Biochemist: A phenylalanine projects from a loop at this site, offering its ring to a binder. The target is a DNA transformation protein from Oryzomicrobium: MPDDDLTWLLDRLAPLGRVSARRMFGSRGLYCDGVFFAIYSDGQLYLKADDGNRDDFTRLGLTPLTFQAPSGRVQVLPYYPLPDEAADDDGALWRWCRSAIAAGLRRGRPTPGQRGRHRTATADPT

The starting design is an 82-residue helical minibinder: SLDEIVEQLLDFIDQSHEDREFSLVLPGVNLLAKLMRKNKVKEKFHREFRELMTRIYREDKEDPFVQEAKKVFEDNGLSLLN

A model of the two together, with the target as the first chain:
């Protein structure tokens, strides 16, 4: 069965630009024109935040994703759930996603380059 | 399979770093480091992970998530390359 929920979401987001998804071990990372702006996991959209838009989420009582390190320290991940107003309102959806895209743009685009383990395309001789 | 899970985690860590989403590097490193501590994995994966973590640290060692990822990496018995 195709992933109709993600496909439907990508169709709804098409007005934002070239929206694409990449696999991210158990979830999907969403990009608009190459800018990472959201995580899609278990039917939920989590939007990138920074100092420029965080207050918009916290004002609604939303809390970010967290990660509990082995030391017991809880690390805050800068991604907030899509606000409920966007569930049935495309205009609200686009406004919130544009806010996340802006946070991604303030971070800066990834530097083009041949970094990462996949950039050495030859198998090791052995 | 275990090999497929390890490869997916390595890809996730690498892609998160390339995207400059350093906050996602930490949970990825934690999951893979613990998986390798609890399971026998092929030596090539240990080397690949050490190479990946070394590059991430050398490029972005000032980032707090990268610093914490390095601590988790080392706490699970792994070491960076020289």

Structural biologist: That ring is the target's Phe25, which lies against the binder's first helix. All structures and binding outcomes here are computed, not measured. Each mutant is compared with the parent sequence, meaning the best design so far.

Biochemist: What is the verdict on Q15Y with V72I?

Structural biologist: Predicted to be neutral, so the parent sequence stays. The binder's Gln15 only grazes the target, whereas tyrosine lies against target Arg22 and hydrogen-bonds to the Thr122 backbone. In helix 4, isoleucine keeps valine's contact with target Pro70 and adds Phe67. The extra contacts bring no evident gain.

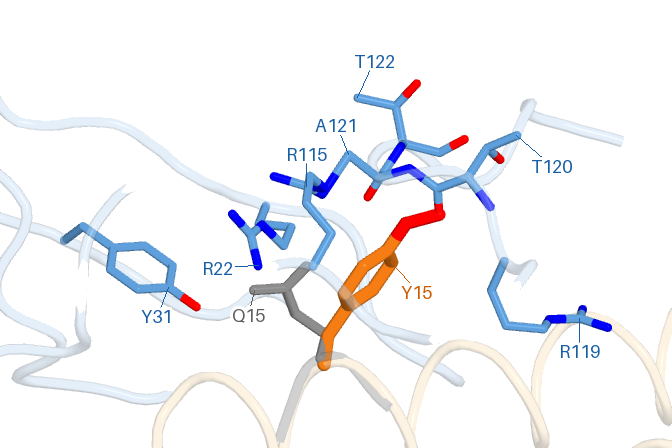
Q15Y near target Arg22, Tyr31 and Thr122, with the old side chain gray, the new one orange and target residues blue. Throughout, dashed lines are the polar contacts of just the one model drawn; some don't hold up in repeat predictions, and the text doesn't count them.

Biochemist: N30Q with K34H: tighter, looser or the same?

Structural biologist: Much tighter in the prediction, and this becomes the parent sequence. In helix 2, position 30 moves from the target's Phe67 and Pro70 to Ala69, and histidine rests on Pro70, which lysine hardly reached. Binder Leu31 gains Phe67 and Pro70, while Leu26, Phe65 and Val72 lose contacts. The helix may sit better on this nonpolar patch, though neither swap can be credited alone.

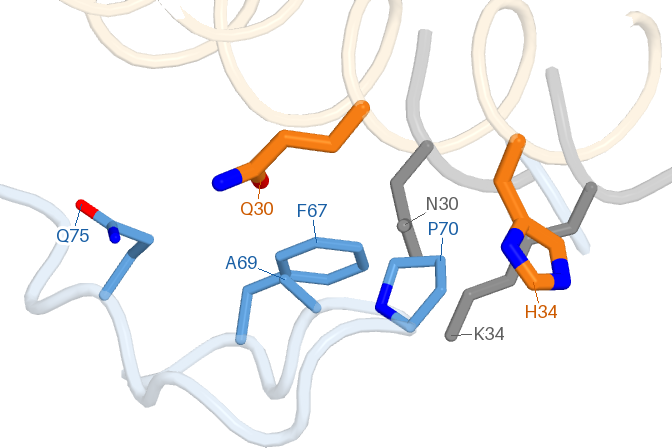
N30Q and K34H beside target Phe67, Ala69 and Pro70.

Biochemist: Do F12L, D19R and S23Y reduce binding?

Structural biologist: Yes, sharply by prediction, leaving no reliable complex. In the parent sequence, Phe12 covers target Met24 and Phe25, Ser23 touches Pro78, and Asp19 forms a salt bridge with Arg22 and a hydrogen bond to Tyr31. Arginine could repel target Arg22, and tyrosine may crowd Pro78.

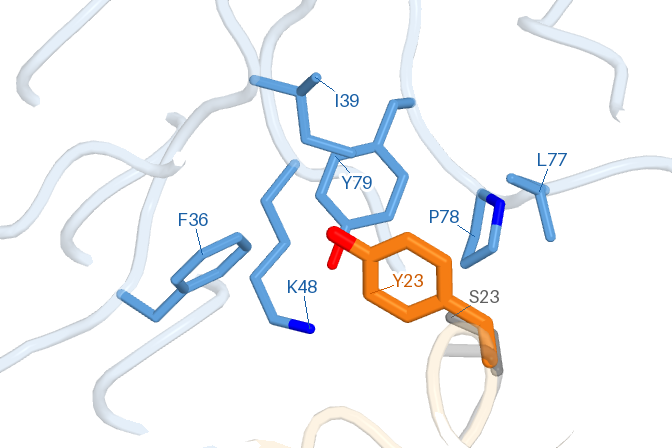
S23Y laid onto the earlier pose, near target Leu77, Pro78 and Tyr79.

Biochemist: How do E18Q, L24A and L31M affect the bound state?

Structural biologist: It is predicted to be greatly destabilised, with no trustworthy placement. The binder's Leu24 normally nestles among target Phe36, Ile39 and Tyr79, and alanine probably leaves that hydrophobic pocket underfilled. But the mutant also alters Glu18, which pairs with target Arg119, and Leu31, which meets Phe67 and Pro70.

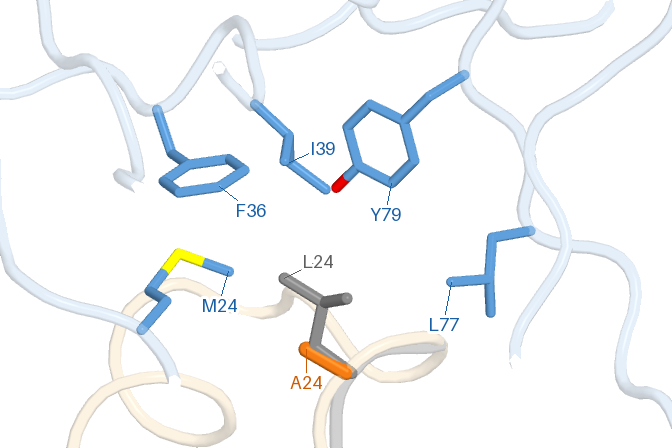
L24A laid onto the earlier pose, among target Phe36, Ile39 and Tyr79.

Biochemist: Do S23F and F65I lower affinity?

Structural biologist: Yes, predicted affinity falls steeply, and the docking is uncertain. Binder Phe65 only brushes target Val76, while Ser23 sits directly against Pro78. Both mutants with a ring at 23 fare badly, which suggests limited room, although neither isolates it.

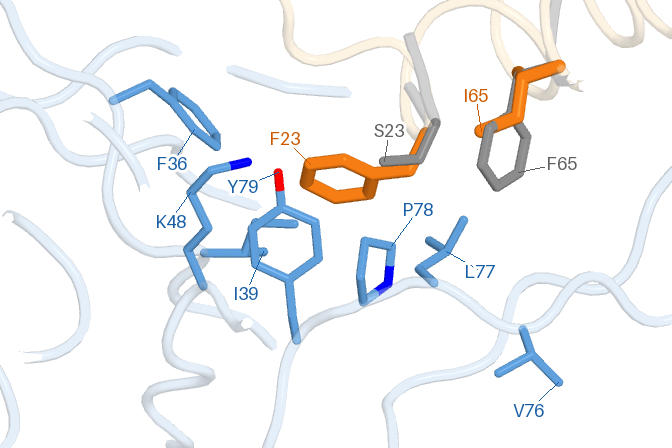
S23F and F65I laid onto the earlier pose, near target Val76, Pro78 and Tyr79.

Biochemist: Your verdict on D19V, L26H and H34V?

Structural biologist: Strongly detrimental in the model, which finds no convincing arrangement. Valine cannot reproduce Asp19's polar bonds to target Arg22 and Tyr31, a plausible cost. The binder's Leu26, against target Gln75, and His34, against Pro70, change too.

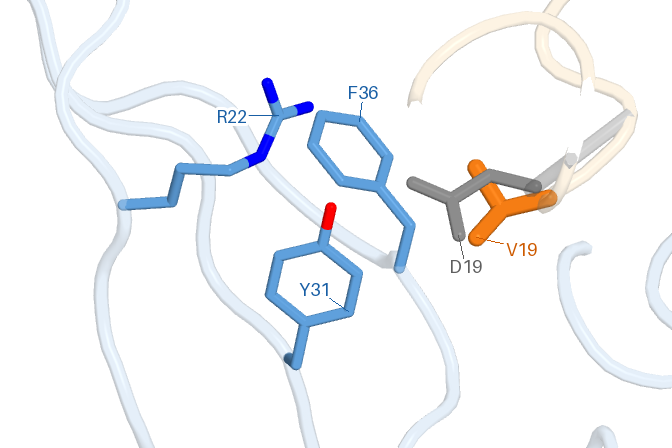
D19V laid onto the earlier pose, beside target Arg22, Tyr31 and Phe36.

Biochemist: Is binding tighter, looser or unchanged with Q15R, E18R and E59K?

Structural biologist: About the same, as computed, so nothing is kept. Arginine at 15 still lies against target Arg22 despite their like charges. Binder Glu18 and Glu59 give up salt bridges to target Arg119 and Arg115, so those pairings seem dispensable.

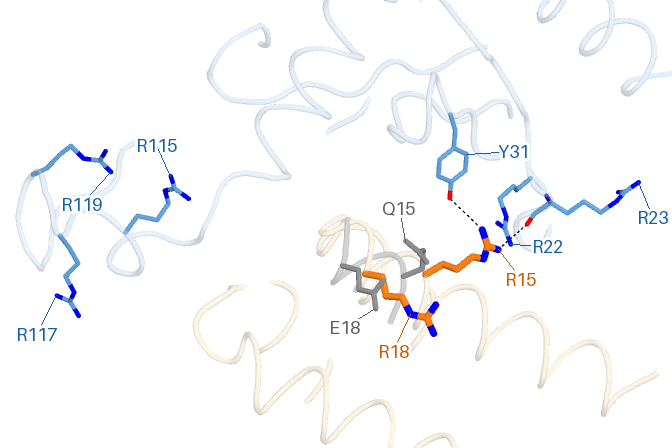
Q15R and E18R near target Arg22, Arg115 and Arg119.

Biochemist: Do S23E and Q30N weaken binding?

Structural biologist: No, predicted binding holds, and the parent sequence stands. Glutamate keeps serine's contact with target Pro78, so position 23 can accept a longer, flexible side chain. Asparagine at 30 touches target Phe67 as well as Ala69, and either amide appears workable there.

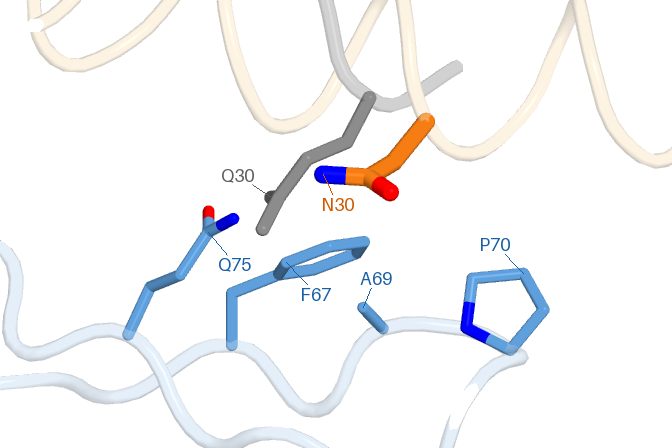
Q30N beside target Phe67, Ala69 and Pro70.

Biochemist: What happens to the bound state with E18M, L26F and Q30E?

Structural biologist: The model has it heavily destabilised. Methionine gives up the bridge to target Arg119, phenylalanine stays on Gln75, and residue 30 shifts from Ala69 to Pro70. Elsewhere, binder Leu24 loses target Ile39, and Glu68 loses its salt bridge to Arg73. Extra bulk or a charge beside the nonpolar patch may unsettle helix 2.

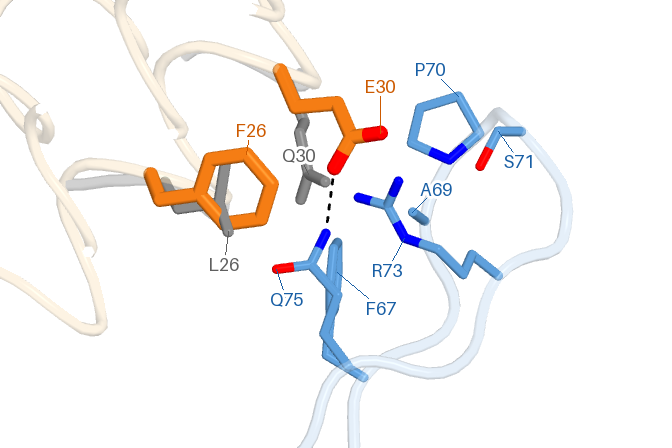
Q30E and L26F near target Ala69, Pro70 and Gln75.

Biochemist: Is affinity reduced by R20H, G28E and H34M?

Structural biologist: Yes, expected affinity drops a long way. Histidine at 20 retains the backbone hydrogen bond to target Arg107 but loses arginine's packing against it. Glutamate puts a charge at the fringe of target Met24, where glycine made no lasting contact, and methionine stays on Pro70. Either of the first two could contribute, and a new bridge from binder Asp63 to target Arg107 does not compensate.

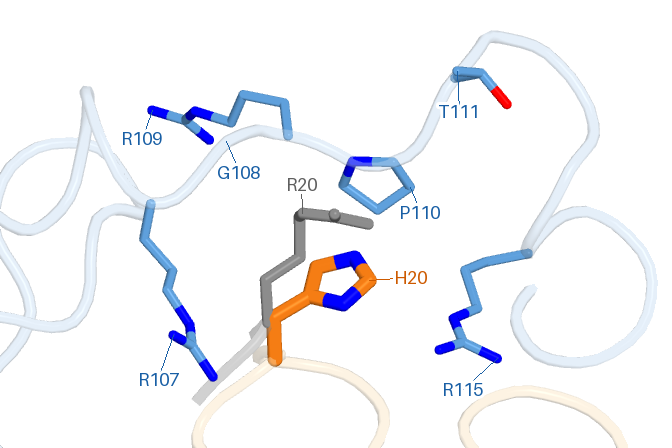
R20H near target Arg107 and Arg115.

Biochemist: What is the verdict on H17D, E21Q and G28M?

Structural biologist: Predicted to be very detrimental, with no dependable binding mode. Binder Glu21 lies against target Phe36, forms a salt bridge with Lys48 and hydrogen-bonds to Tyr79. Glutamine keeps its shape but removes the charge, which may matter. His17 and Gly28 have little target contact, though swapping them could disturb the binder's helices.

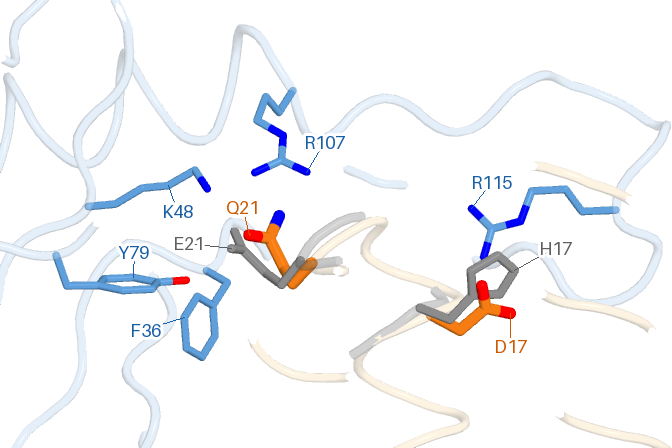
E21Q and H17D laid onto the earlier pose, near target Lys48, Tyr79 and Arg115.

Biochemist: E18M, P27F and H34M: tighter, looser or the same?

Structural biologist: Looser, the prediction says. Methionine at 18 trades the salt bridge with target Arg119 for simple packing. Phenylalanine meets target Phe67 as proline does, and residue 34 remains on Pro70. These contacts do not explain the decline.

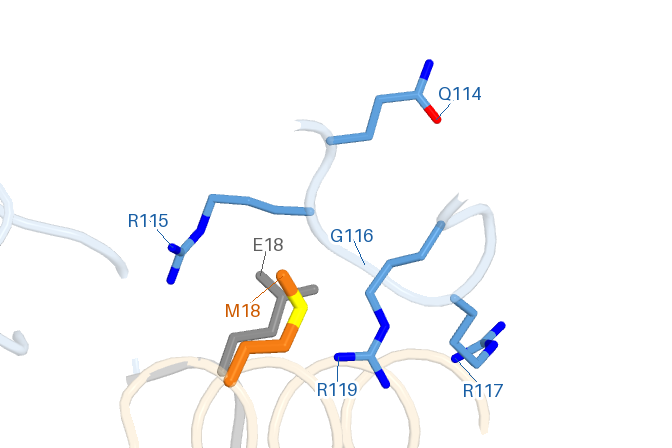
E18M near target Arg115, Arg117 and Arg119.

Biochemist: Do D14R and E21L reduce binding?

Structural biologist: Yes, modelled binding is far weaker, and the binder shifts. Position 14 loses only a glancing contact with target Arg117. Leucine at 21 abandons target Phe36, Lys48 and Tyr79 for Leu77, while binder Arg20 loses its hydrogen bond to Arg107. Glu21's polar bonds probably hold this loop in register.

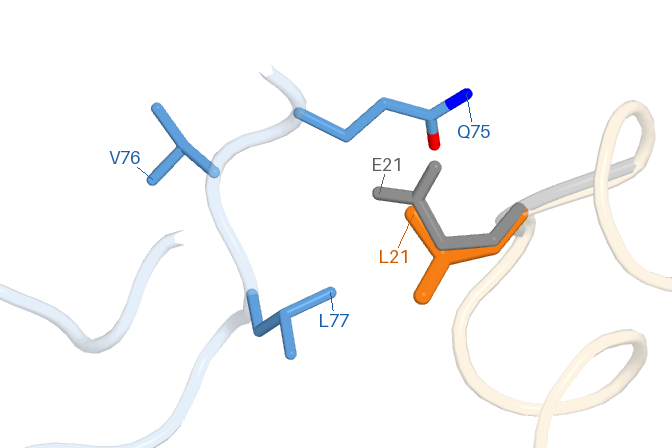
E21L with the old binder laid onto the new pose, near target Gln75, Val76 and Leu77.

Biochemist: How would you characterise the bound state with P27R and E59D?

Structural biologist: Destabilised, according to the model. Arginine still touches target Phe67 but brings a long, charged chain to a hydrophobic surface, which may be unfavorable. The shorter aspartate loses the bridge to target Arg115. Binder Ser23 also leaves Pro78, although Phe22 and Asp63 pick up target Arg107.

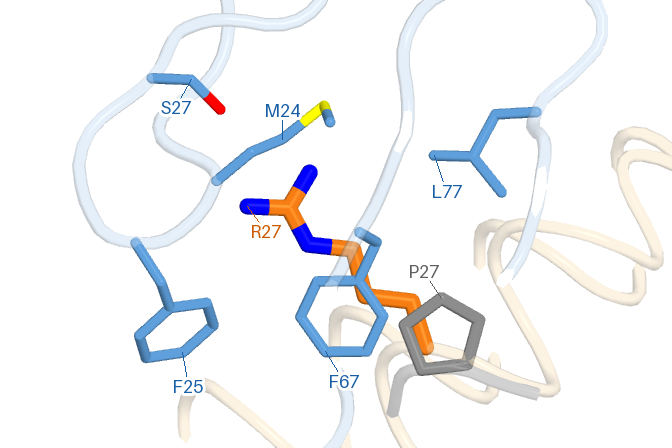
P27R near target Phe25, Phe67 and Leu77.

Biochemist: Do E18N and E21H lower affinity?

Structural biologist: Yes, greatly by prediction, and the binder cannot be placed with confidence. Removing Glu18's bridge to target Arg119 is tolerated in another mutant, so suspicion falls on position 21. Histidine lacks the negative charge that complements target Lys48.

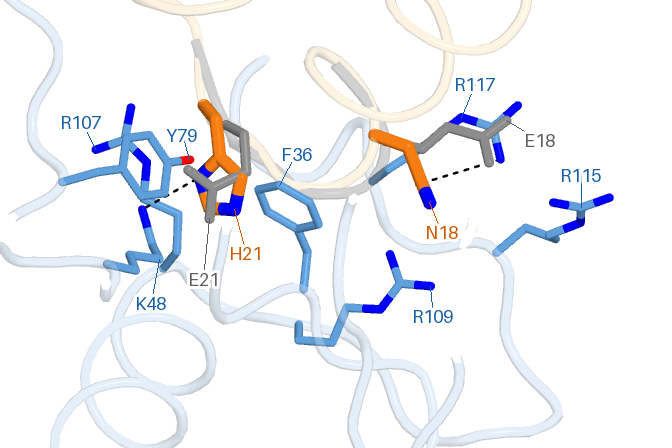
E21H and E18N near target Phe36, Lys48, Tyr79 and Arg117.

Biochemist: And the verdict on E18I, P27V and H34D?

Structural biologist: Predicted to be beneficial, so all three enter the parent sequence. Isoleucine gives up target Arg119 and finds no stable partner, while aspartate stays on Pro70. Valine keeps proline's contact with target Phe67 and adds Leu77, and binder Asp19 gains Phe36. A compact hydrophobe may suit position 27 better than phenylalanine or arginine, but the credit remains shared.

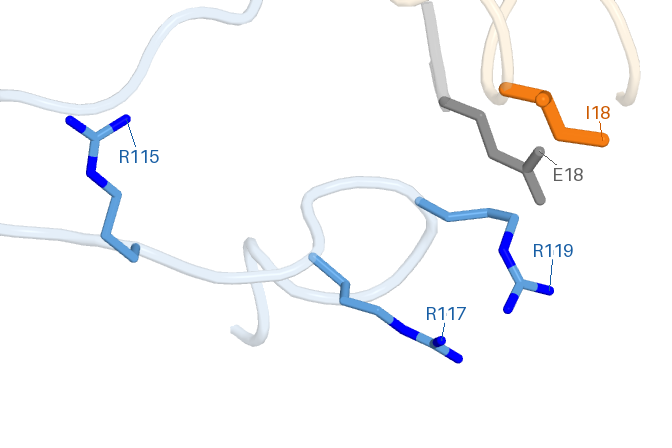
E18I near target Arg115, Arg117 and Arg119.

Biochemist: Tighter, looser or the same with L31K, D60R and F65K?

Structural biologist: Much the same in the prediction, so the parent sequence stays. Lysine at 31 keeps target Phe67 and exchanges Pro70 for Phe25, perhaps using its aliphatic stem. Neither 60 nor 65 holds a lasting target contact. Binder Gln30 gains a hydrogen bond to target Gln75 but leaves Ala69, and Ser23 leaves Pro78.

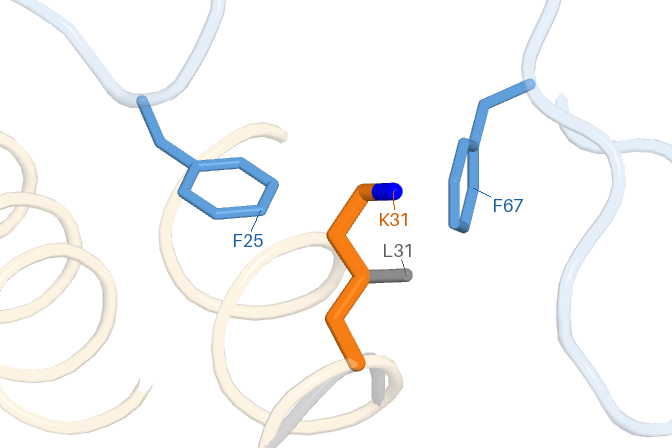
L31K with the old binder laid onto the new pose, beside target Phe25 and Phe67.

Biochemist: Which design comes out best overall?

Structural biologist: The one carrying E18I, P27V, N30Q and K34D, the last reached through histidine. Its interface is confidently modelled, and its predicted binding is far better than the start's. Its sequence is: SLDEIVEQLLDFIDQSHIDREFSLVLVGVQLLADLMRKNKVKEKFHREFRELMTRIYREDKEDPFVQEAKKVFEDNGLSLLN

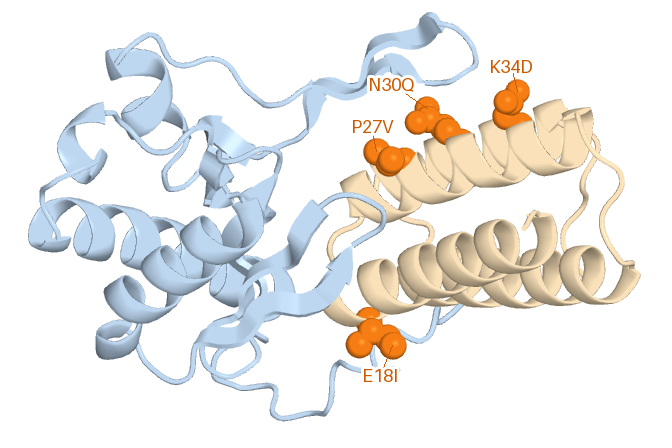
The final complex, with the target pale blue, the binder pale orange and side chains that differ from the start as orange spheres.

Biochemist: What does this target want from a binder?

Structural biologist: The predictions favor a polar anchor flanked by hydrophobic packing. Binder Glu21 pairs with target Lys48 and Arg107 and hydrogen-bonds to Tyr79, with Asp19 bonding to Tyr31 and Arg20 to Arg107. Binder Leu24 fills the pocket of target Met24, Phe36, Ile39 and Tyr79, while Ile5, Gln8, Leu9 and Phe12 cover target Phe25 and Met24.

Along the target's Phe67, Ala69, Pro70 and Leu77, they favor a compact hydrophobe at binder position 27, an amide at 30 and an aliphatic chain at 31, with histidine or aspartate at 34. Salt bridges from binder positions 18 and 59 look optional.

They disfavor losing the acid at 19 or 21, shrinking Leu24, rings at 23 and large side chains at 27. Each of those comes with other swaps, so these remain inferences.